Designing an antibody Fv against 4-oxalocrotonate tautomerase

The target is 4-oxalocrotonate tautomerase, whose residues appear without a prefix: MRRGDNIPLVKIEIRKGFSAEYKKAILDGVHQALVDTLGIPDHDRIQRIYELDREDFECSLDRSDAVTIIQITMFPGRSFDAKKKLYQAIVENLGENPGIDGDDIFIVLLEPPMINWSLRGGKPASEINLGFKIDV

The starting Fv, with its heavy (H:) and light (L:) chains each numbered sequentially: VH: EVQLVQSGAEVKKPGSSVKVSCKASGYTSDDYRVSWVRQAPGQGLEWMGEINTLFDKTYYAQKFQGRVTITADESTSTAYMELSSLRSEDTAVYYCARSKWSSPRYLEYWGQGTLVTVSS VL: NFMLTQPHSVSESPGKTVTISCTRSSGNIRDNPVQWYQQRPGSAPTTVIYRNIRRPSGVPDRFSGSIDSSSNSASLTISGLKTEDEADYYCQSGQLLPFVLVFGGGTKLTVL

Predicted starting complex, target first:
């Protein structure tokens, strides 16, 4: 049985003032998009929400206060089509629940080389058999 | 430029169903949503629901849940709204409106409206 | 869950400026972008403002939108008022959880 390396790692930045239910909806929607489009095991889930004071989160007036910045750090090798489907699924899921407009959602992928990952207590990812397919 | 052309006016009896069509013409390369909005005589606008054509998902206002069905046929660029168990208070002009699939709040293009009259 | 409240009617003379308010009953007006639609009698609505402040192509710059967090409201301002501006105006916004679109009750603008 695979141990769960909990990749991808997800970082989410929003303004303060939203409920626990709202934040749970974001976490669920992003994770489900990763499962559906990248084939991530459901139990591989590490996500963090950073809430910023309004004065520390600056956007133009045509953005709402629900602006959501999503950074996903993942292994390299996913196709363009897989990434596009991931972005679309995130936008759809968050648009459905908690209801964030797609023009307020920003997604950045980071794909460090395998030698730049430490997993399983300090082992470089280039030196381990991860037991799943990356190139979808 | 997108134009939305809706089917013609209908007169219906209480308890029946109506199905209104909304055909898009003009250029579009993007996926979209089609919303349905109604307006009773002398009243304001009321959102009924929508379909996201990229994901083939529908969303309904709670008031209409169970009575409305929204579908789309991408091959003909036509969306449909069916309202069942009609009552006299369903007499209204029914509009289709189109938005980007990712930004449903901006109803960018509107059809001309379809008057549905429910009378006994 | 929430309502958008507009004045039933407003009137003003040609060349003057009118402001139509749109007050959100619950939740923050800034959490969902606000649209404004113009509807002339017998016609479908058309957009004059979207995403709080943006104008679609072809809408003159005398139409402007704004947000006031302190009163939890949006406003449509029409300067240099023309008789062709006489119409019903609807604001529209959404609810975050669950997602729904809500229209204001509408405002009849009369140009005298």
């Amino acid at each position: 049985m695979r141990r769960g390396d909990n990749i991808p790692l997800v970082k989410i930045e929003i303004r303060k003032g939203f409920s626990a239910e709202y934040k749970k909806a974001i976490l669920d929607g992003v994770h489900q998009a990763l499962v559906d489009t990248l084939g991530i095991p459901d139990h591989d889930r590490i996500q963090r929400i950073y809430e910023l004071d309004r004065e520390d989160f600056e956007c133009s007036l045509d953005r709402s206060d629900a602006v959501t910045i999503i950074q996903i750090t993942m292994f390299p090798g996913r196709s363009f089509d897989a990434k596009k489907k991931l972005y679309q699924a995130i936008v759809e899921n968050l648009g459905e629940n908690p209801g964030i407009d797609g023009d307020d959602i920003f997604i950045v992928l980071l794909e460090p080389p395998m030698i730049n990952w430490s997993l399983r207590g300090g082992k470089p990812a280039s030196e381990i058999n991860l037991g799943f397919k990356i190139d979808v | 430029e997108v134009q939305l052309v809706q089917s013609g006016a209908e007169v219906k009896k209480p308890g029946s169903s109506v199905k209104v069509s909304c055909k898009a013409s003009g250029y579009t390369s993007d996926d979209y949503r089609v919303s349905w909005v109604r307006q009773a005589p002398g009243q304001g606008l009321e959102w009924m629901g929508e379909i996201n054509t990229l994901f083939d998902k529908t969303y309904y206002a709670q008031k209409f849940q169970g009575r409305v069905t929204i579908t789309a046929d991408e091959s003909t660029s036509t969306a449909y709204m069916e309202l069942s168990s009609l009552r006299s208070e369903d007499t209204a002009v029914y509009y289709c409106a189109r938005s980007k699939w990712s930004s449903p709040r901006y109803l960018e293009y509107w059809g001309q409206g379809t008057l549905v009259t429910v009378s006994s | 869950n929430f309502m958008l409240t507009q004045p039933h009617s407003v009137s003003e003379s040609p060349g003057k400026t009118v402001t139509i308010s749109c007050t959100r009953s619950s939740g923050n007006i800034r959490d969902n972008p606000v649209q404004w639609y113009q509807q002339r009698p017998g016609s479908a609505p058309t957009t004059v403002i979207y995403r709080n402040i943006r104008r679609p192509s072809g809408v003159p710059d005398r139409f402007s939108g704004s947000i006031d967090s302190s009163s939890n409201s949006a406003s449509l301002t029409i300067s240099g008022l023309k008789t062709e501006d006489e119409a019903d105006y609807y604001c529209q916004s959404g609810q975050l959880l669950p997602f729904v679109l809500v229209f204001g009750g509408g405002t009849k603008l009369t140009v005298l």

Every structure and binding outcome here is a prediction from a modeled interface, not a measurement.

The first candidate combines H:p.Phe55Leu and H:p.Lys57Gly. Predicted recognition of the target is about equal to that of the starting design. H:Phe55 rests against Gln88, Ala89 and Glu92, whereas leucine meets Glu96 in a shifted pose. Glycine gives up the lysine's salt bridge to Glu96, and H:Arg33 loses its bridge to Glu92. New packing elsewhere may compensate. The starting sequence remains the working design.

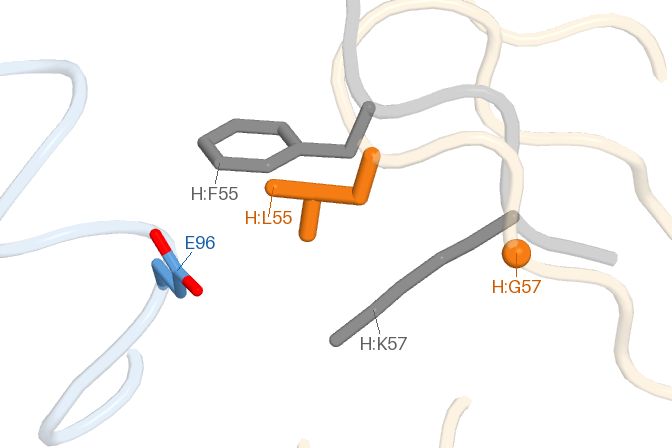
H:p.Phe55Leu and H:p.Lys57Gly near Glu96, overlaid in the new pose, with old side chains gray, new ones orange and target residues blue. Dashes in these pictures mark polar contacts in a single prediction; some don't hold up in repeat predictions, and the text doesn't count them.

In this model, H:p.Ser102Asn with L:p.Arg51Lys appears to leave the binder far worse at binding. In the working design, H:Ser102 bonds backbone to backbone with Gly102, while L:Arg51 reaches the Asp62 backbone and forms salt bridges with Asp101 and Asp104. Lysine keeps the charge but may be unable to span these partners as arginine's broad guanidinium does. The candidate cannot be placed reliably, so the cause is uncertain.

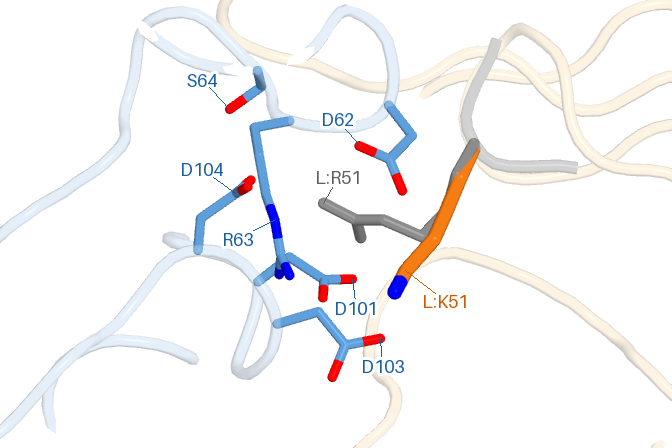
L:p.Arg51Lys, laid onto the earlier pose, beside Asp62, Asp101, Asp103 and Asp104.

Together, H:p.Phe55Leu, L:p.Arg51Ser and L:p.Leu97Phe make the binder far inferior to the working design in predicted binding. No dependable pose emerges. Serine has neither the reach nor the charge that L:Arg51 offers the aspartates, and phenylalanine may fit poorly where L:Leu97 lies against Glu21, Asn97 and Pro98. Since H:Leu55 was tolerated earlier, suspicion falls on the light chain edits.

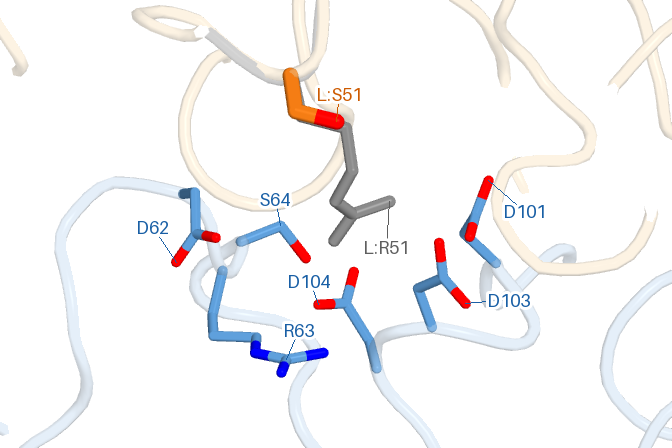
L:p.Arg51Ser, laid onto the earlier pose, among Asp62, Arg63, Asp101 and Asp104.

In the candidate carrying H:p.Ser102Gly, L:p.Pro33Trp and L:p.Arg54Lys, predicted recognition is much poorer. L:Pro33 only grazes Ser64, Asp101 and Asp104, and L:Arg54 pairs with Asp62. Tryptophan could be too bulky, glycine could loosen the loop that meets Gly102, or lysine could hold Asp62 less well. Without a trustworthy pose, these remain guesses.

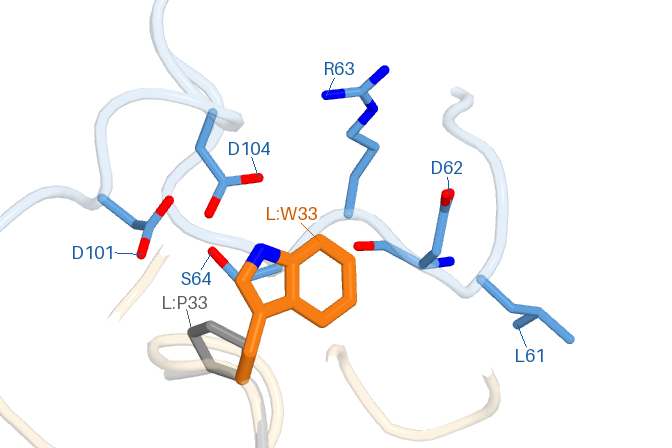
L:p.Pro33Trp, laid onto the earlier pose, near Ser64, Asp101 and Asp104.

The pair H:p.Trp101Asn and L:p.Phe99Ser appears to leave the modeled binder far worse at binding. H:Trp101 covers Gln88 and Val91 on a target helix, while L:Phe99 merely brushes Gly95, Glu96 and Gly99. Both rings become small polar groups, and the model finds no convincing placement. Losing the more engaged tryptophan seems the likelier cause.

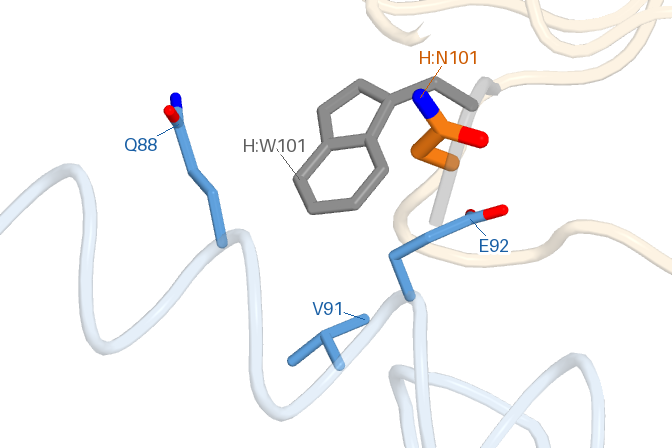
H:p.Trp101Asn, laid onto the earlier pose, facing Gln88, Val91 and Glu92.

With H:p.Phe55Arg, L:p.Pro33Tyr and L:p.Phe99Arg, the binder is expected to be superior to the working design. H:Arg55 makes a salt bridge with Glu92, which H:Arg33 and H:Asn52 release. Where proline made only glancing contact, L:Tyr33 settles against Arg63, Ser64, Asp101, Asp103 and Asp104 and hydrogen bonds to Asp104. A ring tipped with a hydroxyl plausibly suits this polar surface by filling space while satisfying a carboxylate. L:Arg99 finds no lasting partner. The credit cannot be divided, and all three edits enter the working design.

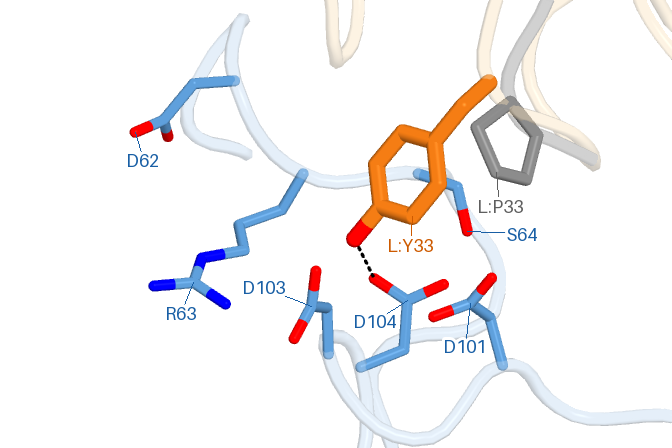
L:p.Pro33Tyr among Arg63, Ser64, Asp101, Asp103 and Asp104.

In the L:p.Arg30Trp and L:p.Arg51Asp candidate, computed recognition is far poorer than in the working design. Tryptophan leans on the target's Arg54 and Asp65 but loses the salt bridge and backbone bond between L:Arg30 and Asp65. L:Arg51, by now paired with Asp62 and Asp103, gives way to a negative charge beside Asp101 and Asp104. Repulsion probably contributes as the pose shifts and H:Lys57 and H:Arg105 also lose salt bridges.

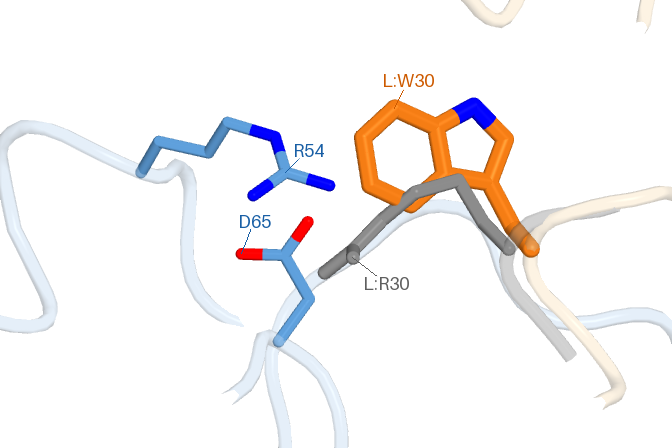
L:p.Arg30Trp beside the target's Arg54 and Asp65, with the old binder laid onto the new pose.

In this model, H:p.Arg55Phe with L:p.Arg54Lys appears to leave the binder much worse at binding. The restored phenylalanine touches Gln88 and Glu92 but cannot answer the glutamate's charge. Lysine keeps the Asp62 salt bridge without arginine's packing, and neighboring L:Asn52 and L:Ile53 let go of Leu61. Either edit could be responsible.

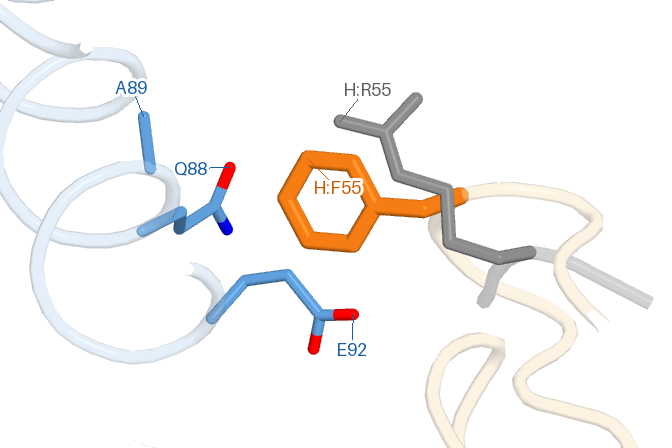
H:p.Arg55Phe next to Gln88, Ala89 and Glu92.

In terms of predicted binding, H:p.Lys57Tyr, H:p.Trp101His and H:p.Ser103Tyr make the binder markedly inferior. H:Tyr57 touches Glu96 without the former salt bridge, and H:Tyr103 keeps serine's hydrogen bond to Asp103 but not to Asp101. Histidine sustains none of tryptophan's contact with Gln88, Val91 and Glu92, suggesting that a smaller ring is not enough for this helix.

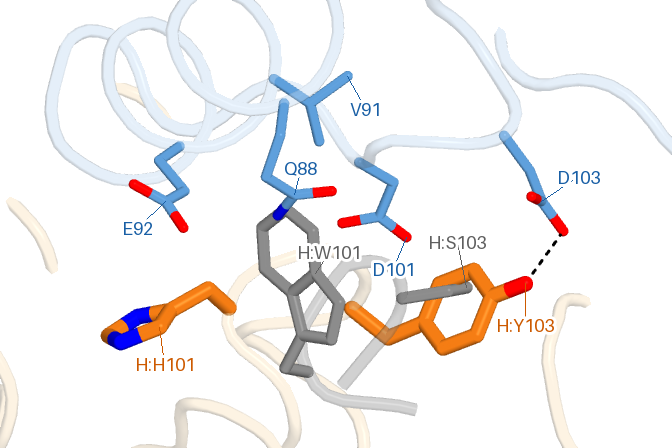
H:p.Trp101His and H:p.Ser103Tyr with Gln88, Val91, Glu92, Asp101 and Asp103.

In the candidate with L:p.Arg30Glu and L:p.Leu97Ser, predicted recognition is poorer. Glutamate keeps the backbone bond to Asp65 and gains a salt bridge with the target's Arg54, but it also sets a negative charge beside Asp65. Serine trades leucine's packing against Asn97 and Pro98 for a hydrogen bond to the Glu96 backbone. The new polar contacts apparently do not repay the losses.

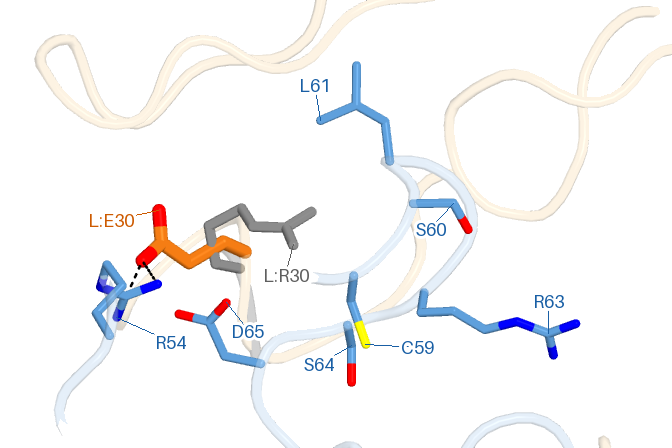
L:p.Arg30Glu near the target's Arg54, Arg63, Ser64 and Asp65.

Combining L:p.Arg30Tyr with L:p.Asp31Met appears to leave the modeled binder neither better nor worse at binding. Tyrosine retains the packing and backbone bond at Asp65 while losing the salt bridge. Methionine removes an acid from beside Asp65 and lies against both it and Phe18. Lost attraction and relieved repulsion may roughly cancel, and the working design is unchanged.

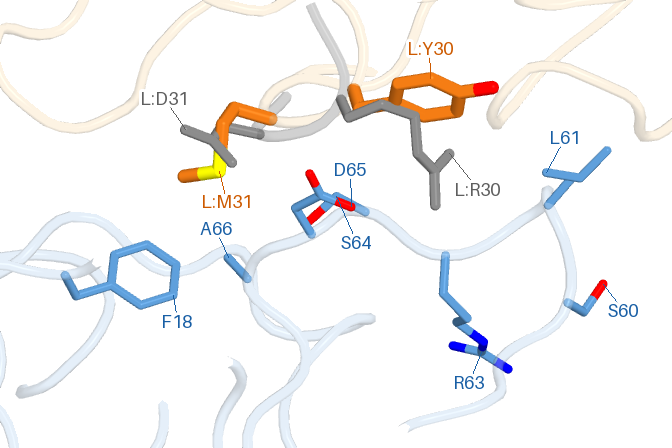
L:p.Arg30Tyr and L:p.Asp31Met around Phe18, Ser64, Asp65 and Ala66.

The edits H:p.Leu54Tyr and L:p.Pro98Glu are predicted to make the binder superior to the working design. Tyrosine lies against Glu92 as leucine did, perhaps with a broader face, and neither residue at L:98 holds onto the target. Elsewhere, H:Asn52 bonds to Glu96, H:Arg55 bonds to Asn93 and L:Asp31 meets Phe18, while H:Lys57 and H:Arg105 lose salt bridges. These mixed changes do not clearly explain the gain. Both edits join the working design.

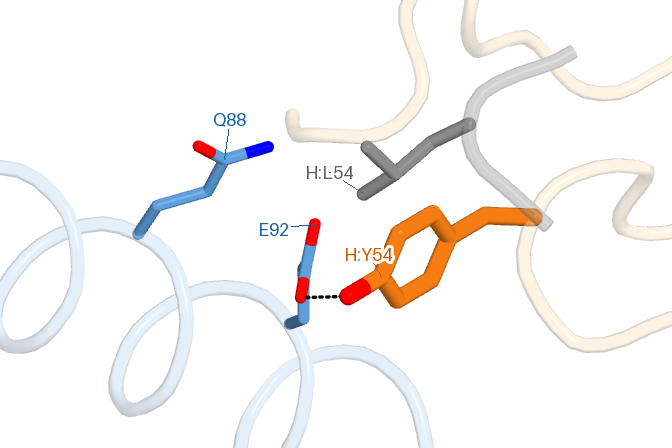
H:p.Leu54Tyr beside Gln88 and Glu92.

In the H:p.Arg55Gly, H:p.Ser103Thr and L:p.Arg54Ser candidate, modeled recognition is poorer. Glycine abandons the hydrogen bond to Asn93, and threonine touches Asp101 without serine's hydrogen bond. L:Ser54 scarcely reaches Asp62, formerly a salt bridge partner, and L:Arg51 loses its bond to that residue's backbone. Each edit removes a polar interaction, so the cost may be shared.

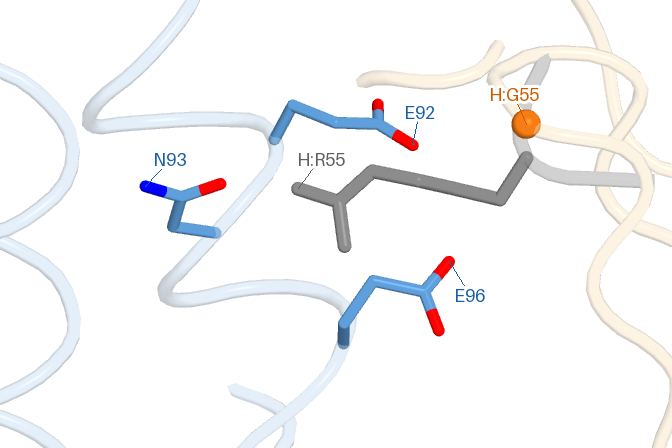
H:p.Arg55Gly opposite Glu92, Asn93 and Glu96.

In this model, H:p.Ser102Thr, L:p.Ile53Thr and L:p.Leu97Tyr appear to leave binding about the same. H:Thr102 preserves the backbone bond to Gly102 and adds contact with Val91, whereas L:Thr53 loses isoleucine's hold on Leu61 and Asp62. L:Tyr97 exchanges leucine's backbone bond with Pro98 for hydrogen bonds to Glu21 and Asn97. The pose shifts, bringing H:Pro104 against Gly95, Gly99 and Ile100, which may offset the losses. None of these edits is kept.

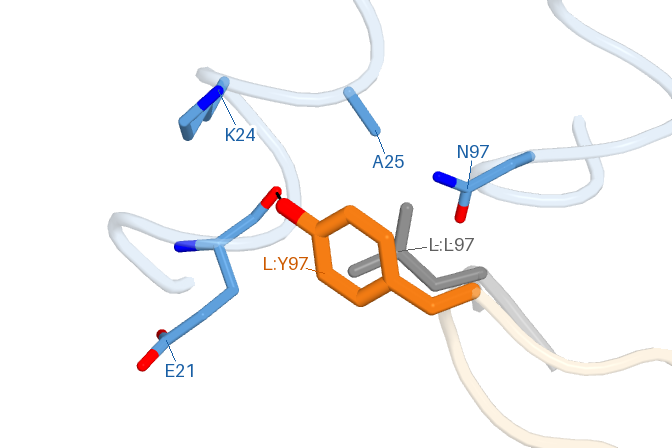
L:p.Leu97Tyr near Glu21, Lys24, Ala25 and Asn97, with the old binder laid onto the new pose.

For predicted binding, H:p.Arg55Lys and H:p.Tyr59Phe put the binder on par with the working design, which stays in place. Lysine rests on Glu92 instead of bonding to Asn93, and phenylalanine lacks the hydroxyl that reached Glu96. H:Lys57 regains its salt bridge to Glu96, hinting that neighboring donors can cover for one another along this helix.

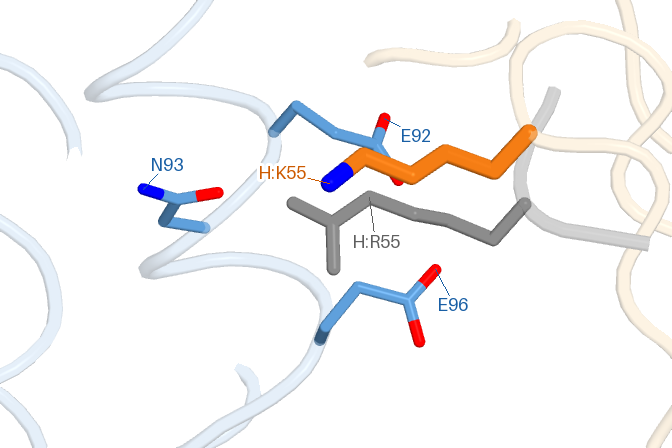
H:p.Arg55Lys alongside Glu92, Asn93 and Glu96.

With H:p.Arg55Asp and L:p.Asp31Thr, expected recognition is poorer than in the working design. Threonine keeps the Phe18 contact and removes a negative charge near Asp65, which looks harmless. Aspartate, however, gives up the Asn93 bond and sits close to Glu96, which loses its links to H:Arg33 and H:Asn52. Repulsion at the helix is the more plausible cause.

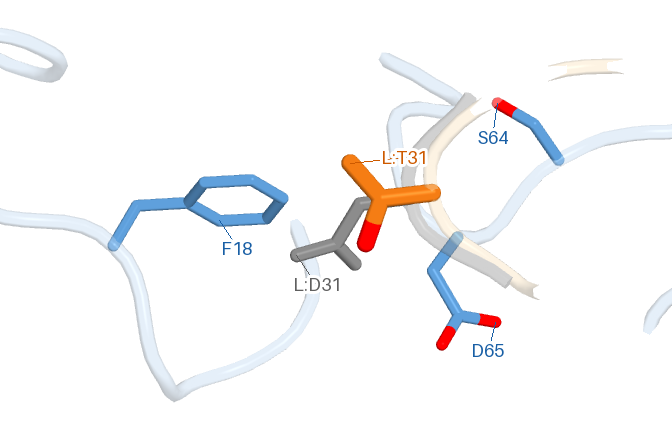
L:p.Asp31Thr near Phe18, Ser64 and Asp65.

Pairing H:p.Trp101Gln with L:p.Tyr33Asn appears to leave the binder worse at binding in this model. Glutamine only skims Glu92, where tryptophan also covered Gln88 and Val91. Asparagine hydrogen bonds to Asp101 but forfeits tyrosine's broad packing and its bond to Asp104. Amides seem unable to replace the surface these rings supply together.

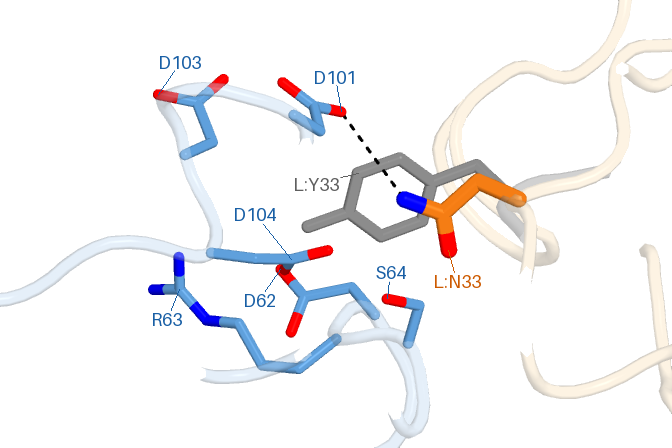
L:p.Tyr33Asn among Arg63, Ser64, Asp101, Asp103 and Asp104.

The best design overall carries H:p.Leu54Tyr, H:p.Phe55Arg, L:p.Pro33Tyr, L:p.Pro98Glu and L:p.Phe99Arg. Its interface is modeled with confidence, and it is predicted to bind far better than the starting Fv.

Its sequence is: VH: EVQLVQSGAEVKKPGSSVKVSCKASGYTSDDYRVSWVRQAPGQGLEWMGEINTYRDKTYYAQKFQGRVTITADESTSTAYMELSSLRSEDTAVYYCARSKWSSPRYLEYWGQGTLVTVSS VL: NFMLTQPHSVSESPGKTVTISCTRSSGNIRDNYVQWYQQRPGSAPTTVIYRNIRRPSGVPDRFSGSIDSSSNSASLTISGLKTEDEADYYCQSGQLLERVLVFGGGTKLTVL

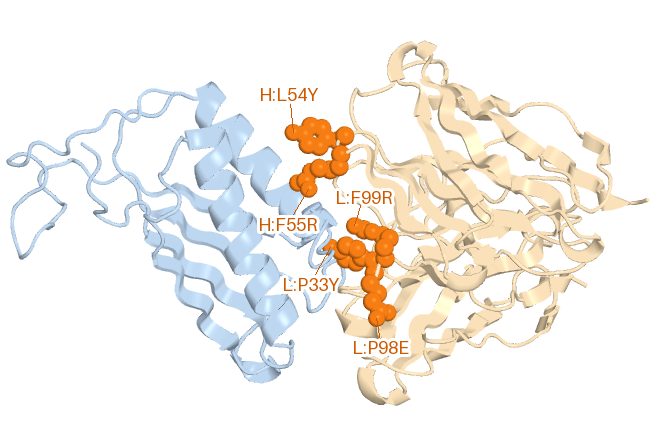
The final complex, with the target pale blue, the binder pale orange and side chains that differ from the start as orange spheres.

The predictions favor a binder that meets this acidic surface with positive charges, hydrogen bond donors and well placed aromatic rings, although every candidate combines edits and so each positional preference is an inference. Around Asp62 and the Asp101 to Asp104 stretch, they favor arginine at L:51 and L:54 and tyrosine at L:33. Along the helix from Gln88 to Glu96, they favor tryptophan at H:101, tyrosine at H:54 and a basic residue at H:55, with H:Arg33, H:Asn52, H:Tyr59 and L:Arg99 gathered around Glu96. Backbone bonds from H:102, L:30 and L:97 complete the interface, and these positions accept some alternative side chains when other contacts compensate.

The predictions disfavor acids at L:51, H:55 and possibly L:30, where they face target carboxylates, and smaller side chains in place of H:Trp101 or L:Tyr33. Even conserving charge deserves caution, since every candidate with lysine at L:51 or L:54 is predicted to bind far worse.